Client: The target is sporulation protein YabP: MQFDANGYKNERDRERDHELKLVNRRRMELTGVKDVDSFDTEEFLLQTTLGYLVVRGENLHMKNLNVEEGLLTIQGKIEAFSYIDDHQGNKGKGFLSKIFK

The starting binder is: SNAAISRIKRRIRDLRREVKNMDASAEDKARLKRKILELLQAVVEAQNAMEEAEEEEEESDEERRILQRLFSRLNQILKEARALQ

Predicted structure:
Amino acid sequence: MQFDANGYKNERDRERDHELKLVNRRRMELTGVKDVDSFDTEEFLLQTTLGYLVVRGENLHMKNLNVEEGLLTIQGKIEAFSYIDDHQGNKGKGFLSKIFK
Amino acid sequence: SNAAISRIKRRIRDLRREVKNMDASAEDKARLKRKILELLQAVVEAQNAMEEAEEEEEESDEERRILQRLFSRLNQILKEARALQ
């Protein structure tokens, strides 16, 4: 659509807001989640509307996941989270690939 | 139970890796990734329901039926993925 190509707002510009709420380092509530790229008890790799997000911790698990609404709640001991703007951080994926290649 | 849920989650991790590495179109991969994500949602919902049932001392037969349906959905996605190779 020419109007979309001309810099006017399109439906992609209206993608859901990404919010992160951290409660007591034991619960993380996320919006704008597009995919759960990998997950285990120590690390989540998430695709969000603002890019990839790595969440690290202990005893992590998903409490709620709503694909249609892009909602995710992670419970456990949350130690760190980091947004990845380029794909230099491939640690979690590389580790699992080494085990199961 | 928690052990069965853990096994399903592990198989989902393996299946997602298989889809990522498969020689298929980006469109086919995206479709399968969406199905896997929807299955993951169902697993989370099942885990929550089983935790509530244990607190209320409900029957384990319902848990078995839920797990059977989840494994069936997983196997169906796996079969679909391998048919594309």

Consultant: The structures and binding outcomes here are all predictions, with no measurements behind them.

Client: What does the binder swap E38Y do in the first round?

Consultant: It comes out ahead in the prediction and becomes the working design. On helix 2, glutamate only grazed target V67, whereas tyrosine lies against V67 and E68. Binder R34 loses its contact with V67, but the broad ring probably covers that nonpolar side chain better.

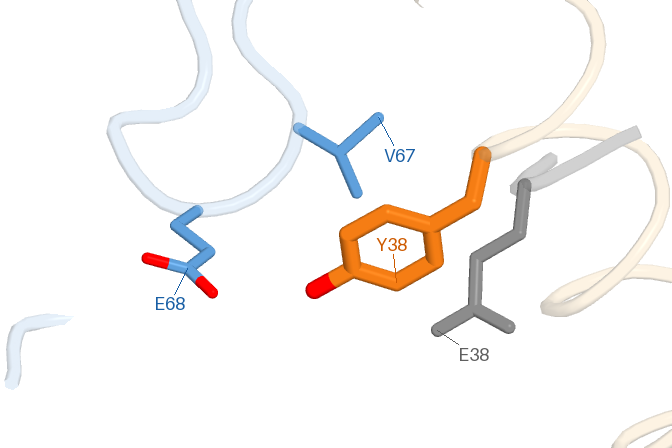
E38Y beside target V67 and E68, with the old side chain gray, the new one orange and target residues blue. Only one of the repeated predictions is pictured each time, with dashes for its possible hydrogen bonds; some don't hold up in repeat predictions, and the text doesn't count them.

Client: And I12N/K33Y/L40Y?

Consultant: A large predicted loss, with no reliable bound arrangement. Binder I12 touched target F39, and L40 nestled among target V36, F39, M62 and L65. Added polarity and bulk may disrupt that hydrophobic patch, though no single swap can be blamed.

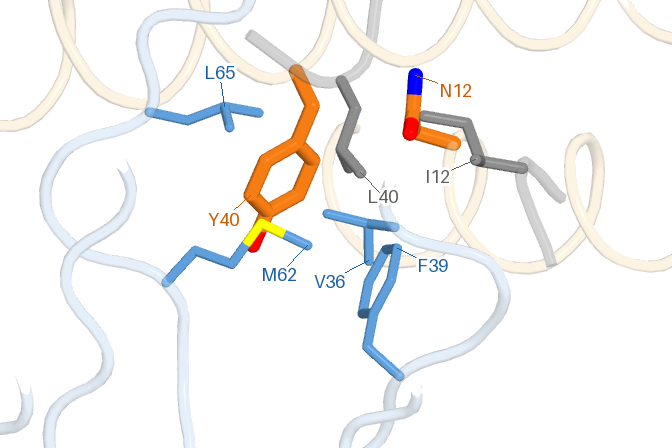
L40Y and I12N with target V36, F39, M62 and L65.

Client: What about L37A?

Consultant: It is predicted to weaken binding. Leucine reached target D35, V36 and V67, while alanine reaches only V67, probably leaving a gap. Binder R13 also loses its hydrogen bond to the target backbone.

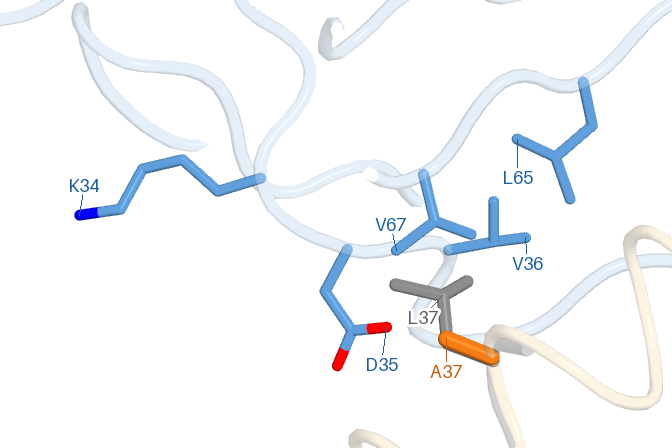
L37A with target D35, V36 and V67.

Client: How does E52A fare?

Consultant: The prediction is essentially unchanged, so E52 stays. Neither side chain at this helix 2 position makes lasting contact with the target.

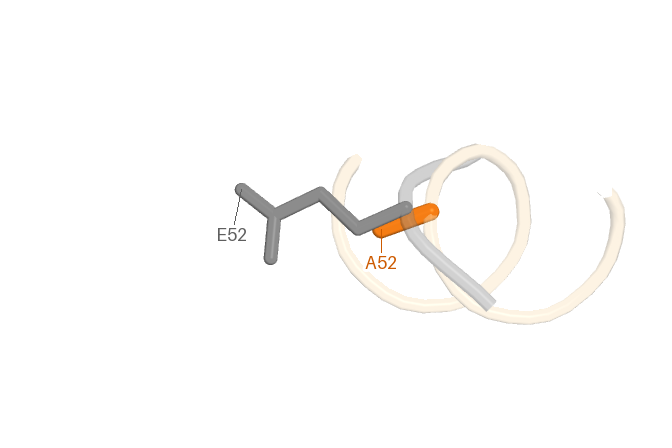
E52A, with no target residue near enough to show.

Client: What happens with R13L/L40N/V44Y?

Consultant: It comes out far behind in the prediction, and its placement is uncertain. Binder R13 bonded to the backbone of target F39, and V44 sat against target M62, K63 and N64. Tyrosine may crowd that strand, while asparagine seems too polar to replace binder L40.

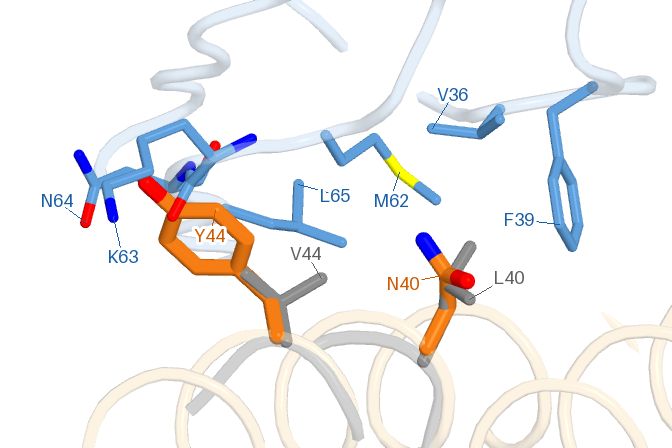
V44Y and L40N overlaid on the earlier pose, with target V36, F39, M62 and K63.

Client: And R16L/L37Y/Q41I?

Consultant: Predicted binding weakens sharply, leaving no dependable pose. Binder R16 formed salt bridges with target D35 and D37, and Q41 hydrogen-bonded to the backbone of target V67. Their nonpolar replacements can do neither, which plausibly contributes.

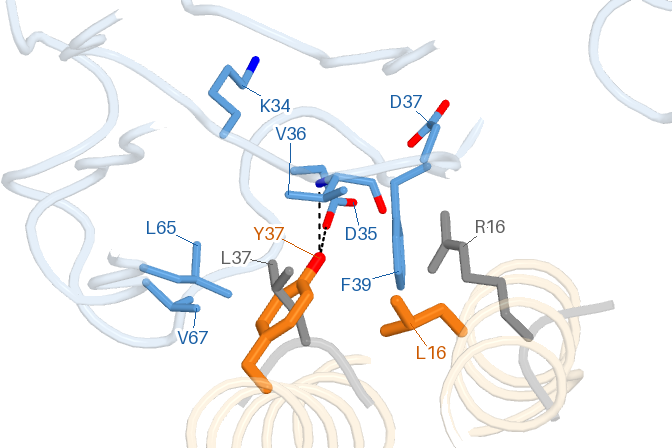
L37Y and R16L with target D35, V36, D37 and V67.

Client: What does R13Q do?

Consultant: It comes out about level in the prediction and is not kept. On helix 1, glutamine preserves the packing and backbone bond with target F39, although contact with target D40 goes and binder I12 slips off F39. The positive charge seems dispensable here.

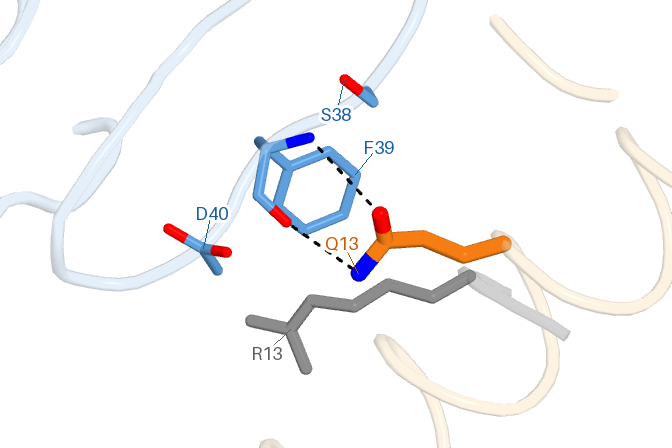
R13Q with target S38, F39 and D40.

Client: How about A4V/K33Q/S72A?

Consultant: A predicted loss. Binder positions 4 and 72 stay off the target, and 33 only brushes target D35 either way, so their contacts explain little. The cost may be indirect, since binder R16 loses its salt bridge and backbone bond to target D37.

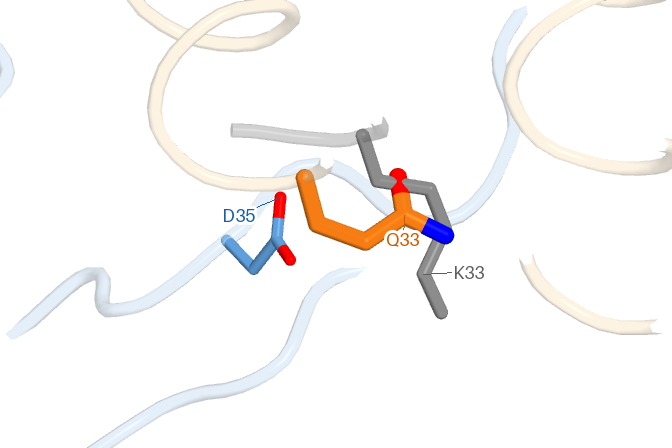
K33Q with target D35.

Client: And K9F/A49P/E57G?

Consultant: A predicted gain, and all three swaps join E38Y in the working design. On helix 1, phenylalanine replaces lysine against target F39, plausibly a better match of ring to ring. Binder P49 in helix 2 and G57 in a loop make no steady target contact. Binder Q47 gains a bond to the backbone of target M62, while E51 loses its salt bridge to target K63. The credit cannot be assigned to one swap.

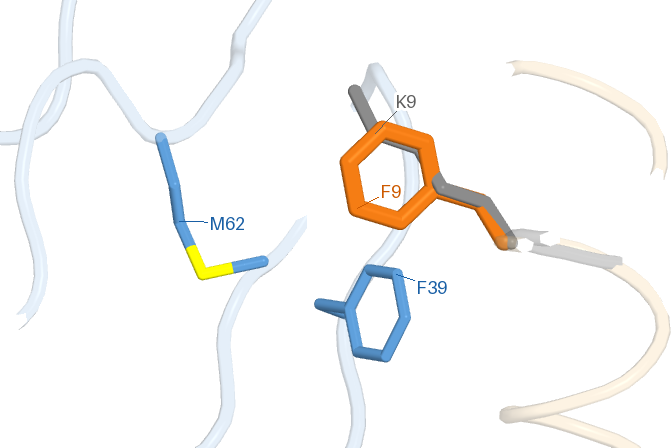
K9F with target F39 and M62.

Client: Where does R13Y/R16Y/Q41L land?

Consultant: Far behind the new working design in the prediction, without a trustworthy pose. Tyrosine cannot reproduce binder R16's salt bridges, nor leucine Q41's side-chain hydrogen bonding, so the binder probably loses anchors on both contacting helices.

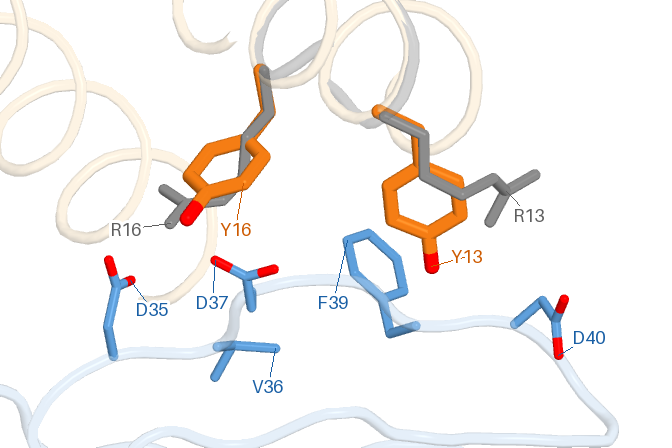
R16Y and R13Y overlaid on the earlier pose, with target D35, D37 and F39.

Client: What about A42G?

Consultant: Predicted binding holds steady, and alanine stays. Glycine can loosen a helix, but no cost shows at this helix 2 position, where neither residue engages the target.

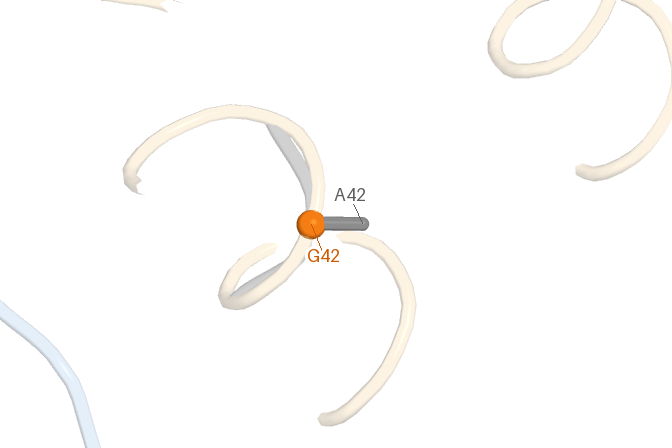
A42G, with no target residue close enough to draw.

Client: And F9Y/R13K/L40D?

Consultant: This round brings a large predicted loss, and the binder cannot be placed reliably. The first two swaps are conservative changes beside target F39. The third puts a charge where leucine met the hydrophobic patch, a likely cause, though it is not isolated.

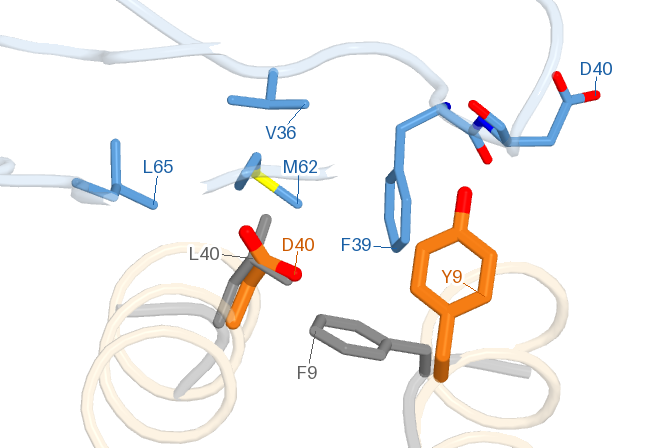
L40D and F9Y overlaid on the earlier pose, with target V36, F39, M62 and L65.

Client: How does L37F do?

Consultant: It comes out behind in the prediction. Phenylalanine keeps leucine's partners and adds target K34 and L65, while binder N48 stops resting against target K63. Since alanine also lost, this site seems to suit leucine's size and shape. Touching more residues need not mean fitting better.

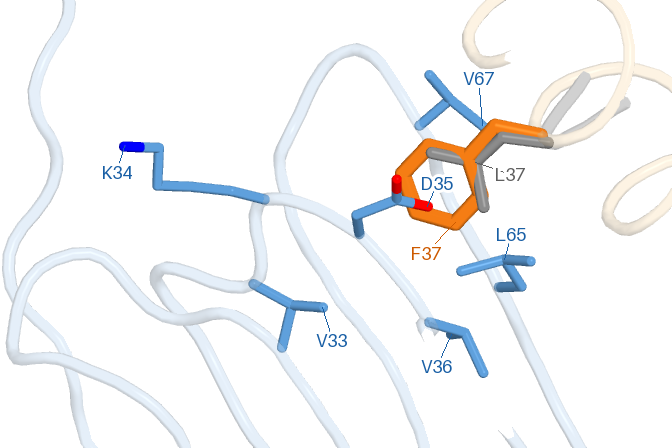
L37F with target K34, D35, V36, L65 and V67.

Client: What follows from R13Y/R16F/Q47F?

Consultant: It is predicted to weaken binding greatly. Binder F16 lies against target D37, S38 and F39 without arginine's salt bridges or backbone bonds, and F47 loses the bond to target M62. Binder K33 now pairs with target D35 and D37, apparently without making up the difference.

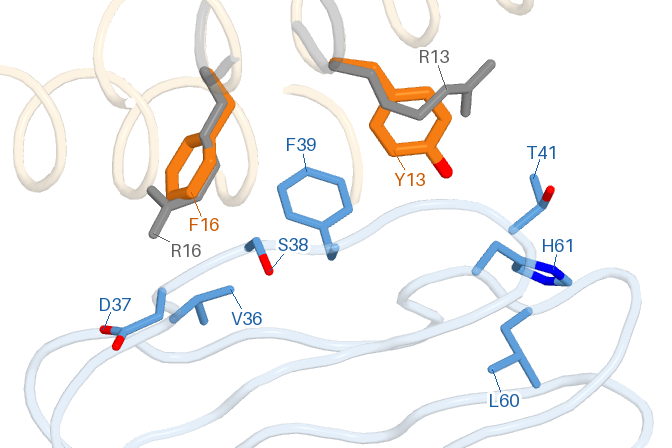
R16F and R13Y, with the old binder overlaid on the new pose, beside target D37, S38 and F39.

Client: And F9Y/R16N/L40F?

Consultant: The predicted loss is large. Binder Y9 still meets target F39, but N16 retains only a backbone bond to target D37. Binder F40 touches target F39 and M62 while losing V36 and L65. Charge pairing and hydrophobic fit probably both suffer.

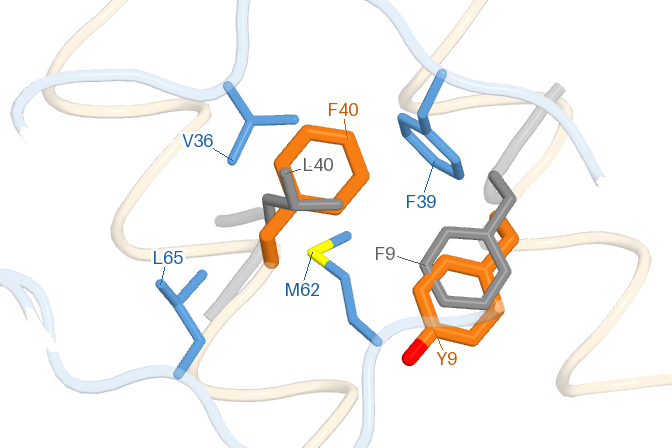
L40F and F9Y with target V36, F39, M62 and L65.

Client: What does Q76S change?

Consultant: Next to nothing in the prediction, so it is not carried forward. This helix 3 position has no steady target contact before or after.

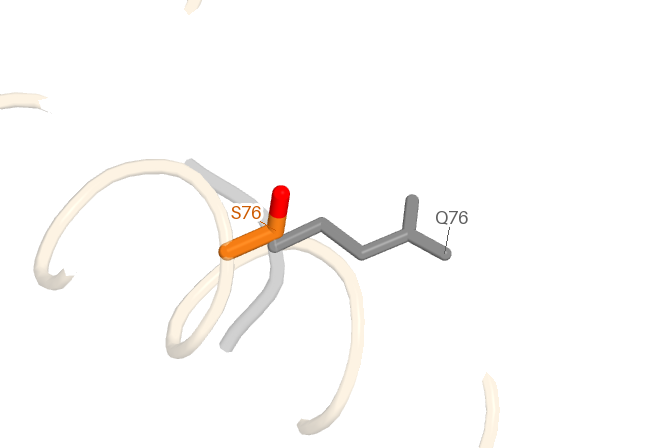
Q76S, with no target residue within drawing range.

Client: How about R13Y/L37F/Q41K?

Consultant: It falls far behind in the prediction, with no credible pose. L37F was already unfavorable alone. Replacing binder R13 beside target F39, and Q41 at its backbone bond to target V67, may add to the damage.

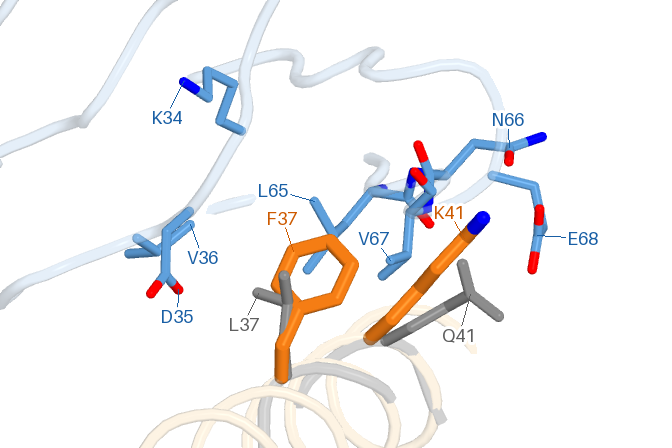
L37F and Q41K overlaid on the earlier pose, with target D35, V36, L65 and V67.

Client: And R13M/Q41L/V44M?

Consultant: Binding is predicted to be much weaker, and the arrangement is unresolved. Leucine lacks the amide with which binder Q41 bonded to target V67, and methionine may be too long where valine met target M62, K63 and N64.

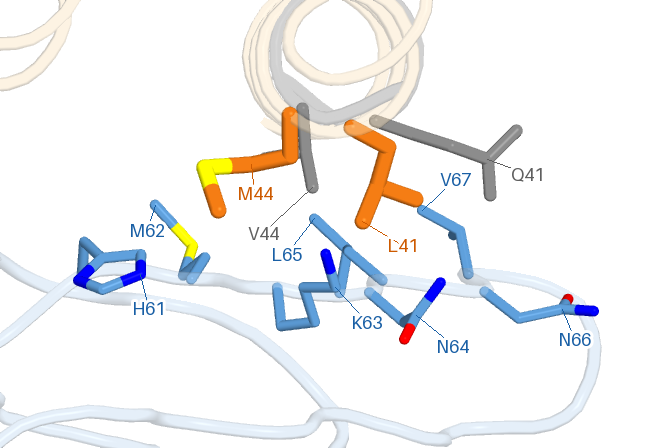
V44M and Q41L overlaid on the earlier pose, with target M62, K63, N64, L65 and V67.

Client: What about I12R/V44A/E45L?

Consultant: A large predicted loss. Binder position 12 trades packing against target F39 for a salt bridge with target D35. Binder A44 reaches target M62 and L65 but loses K63 and N64, and L45 has no steady partner. The new charge pair apparently cannot offset the lost packing.

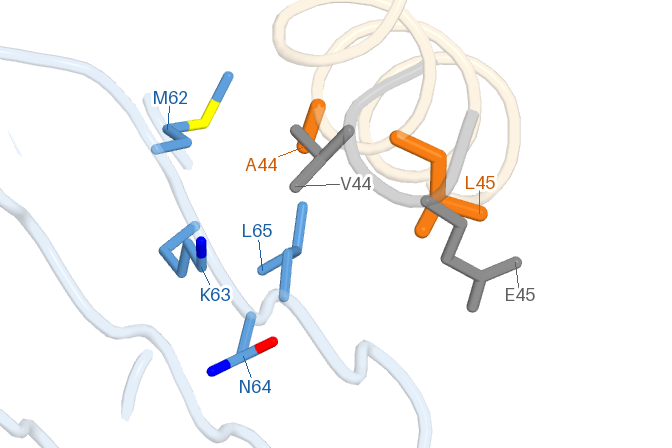
V44A and E45L with target M62, K63, N64 and L65.

Client: Which design is best overall?

Consultant: The working design carrying K9F/E38Y/A49P/E57G. It comes out far ahead of the start in the prediction, with a confidently modelled interface.

Its sequence is: SNAAISRIFRRIRDLRREVKNMDASAEDKARLKRKILYLLQAVVEAQNPMEEAEEEGEESDEERRILQRLFSRLNQILKEARALQ

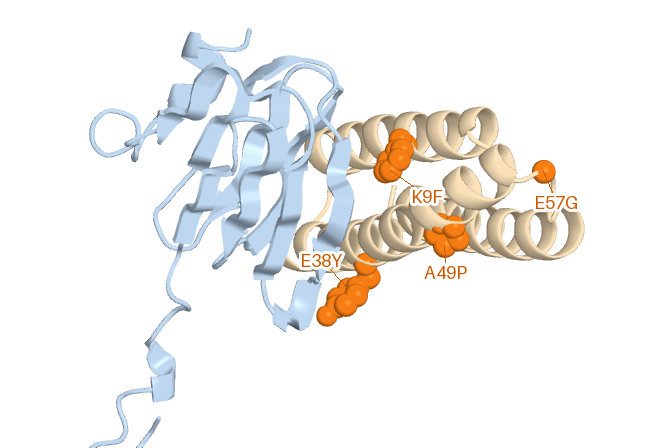
The final complex, with the target pale blue, the binder pale orange and side chains changed from the start as orange spheres.

Client: What does this target want from a binder?

Consultant: The predictions favor a closely fitted hydrophobic center, with binder L37, L40 and V44 against target V36, F39, M62, L65 and V67. Binder F9 and I12 help cover target F39, although F9 arrived with other swaps. Tyrosine at binder position 38 is the one isolated gain, covering target V67 and, in the final model, hydrogen-bonding to target E68.

Around that center, they favor polar anchors: binder R16 for target D35, D37 and the nearby backbone, and the amides of Q41, Q47 and N48 for target V67, M62 and K63 respectively. Binder position 13 accepts arginine or glutamine, and single swaps off the interface change little.

The predictions argue against shrinking or enlarging binder L37. Every combination replacing binder I12, R16, L40, Q41 or V44 also falls far behind, so those are best preserved, although their individual contributions remain uncertain.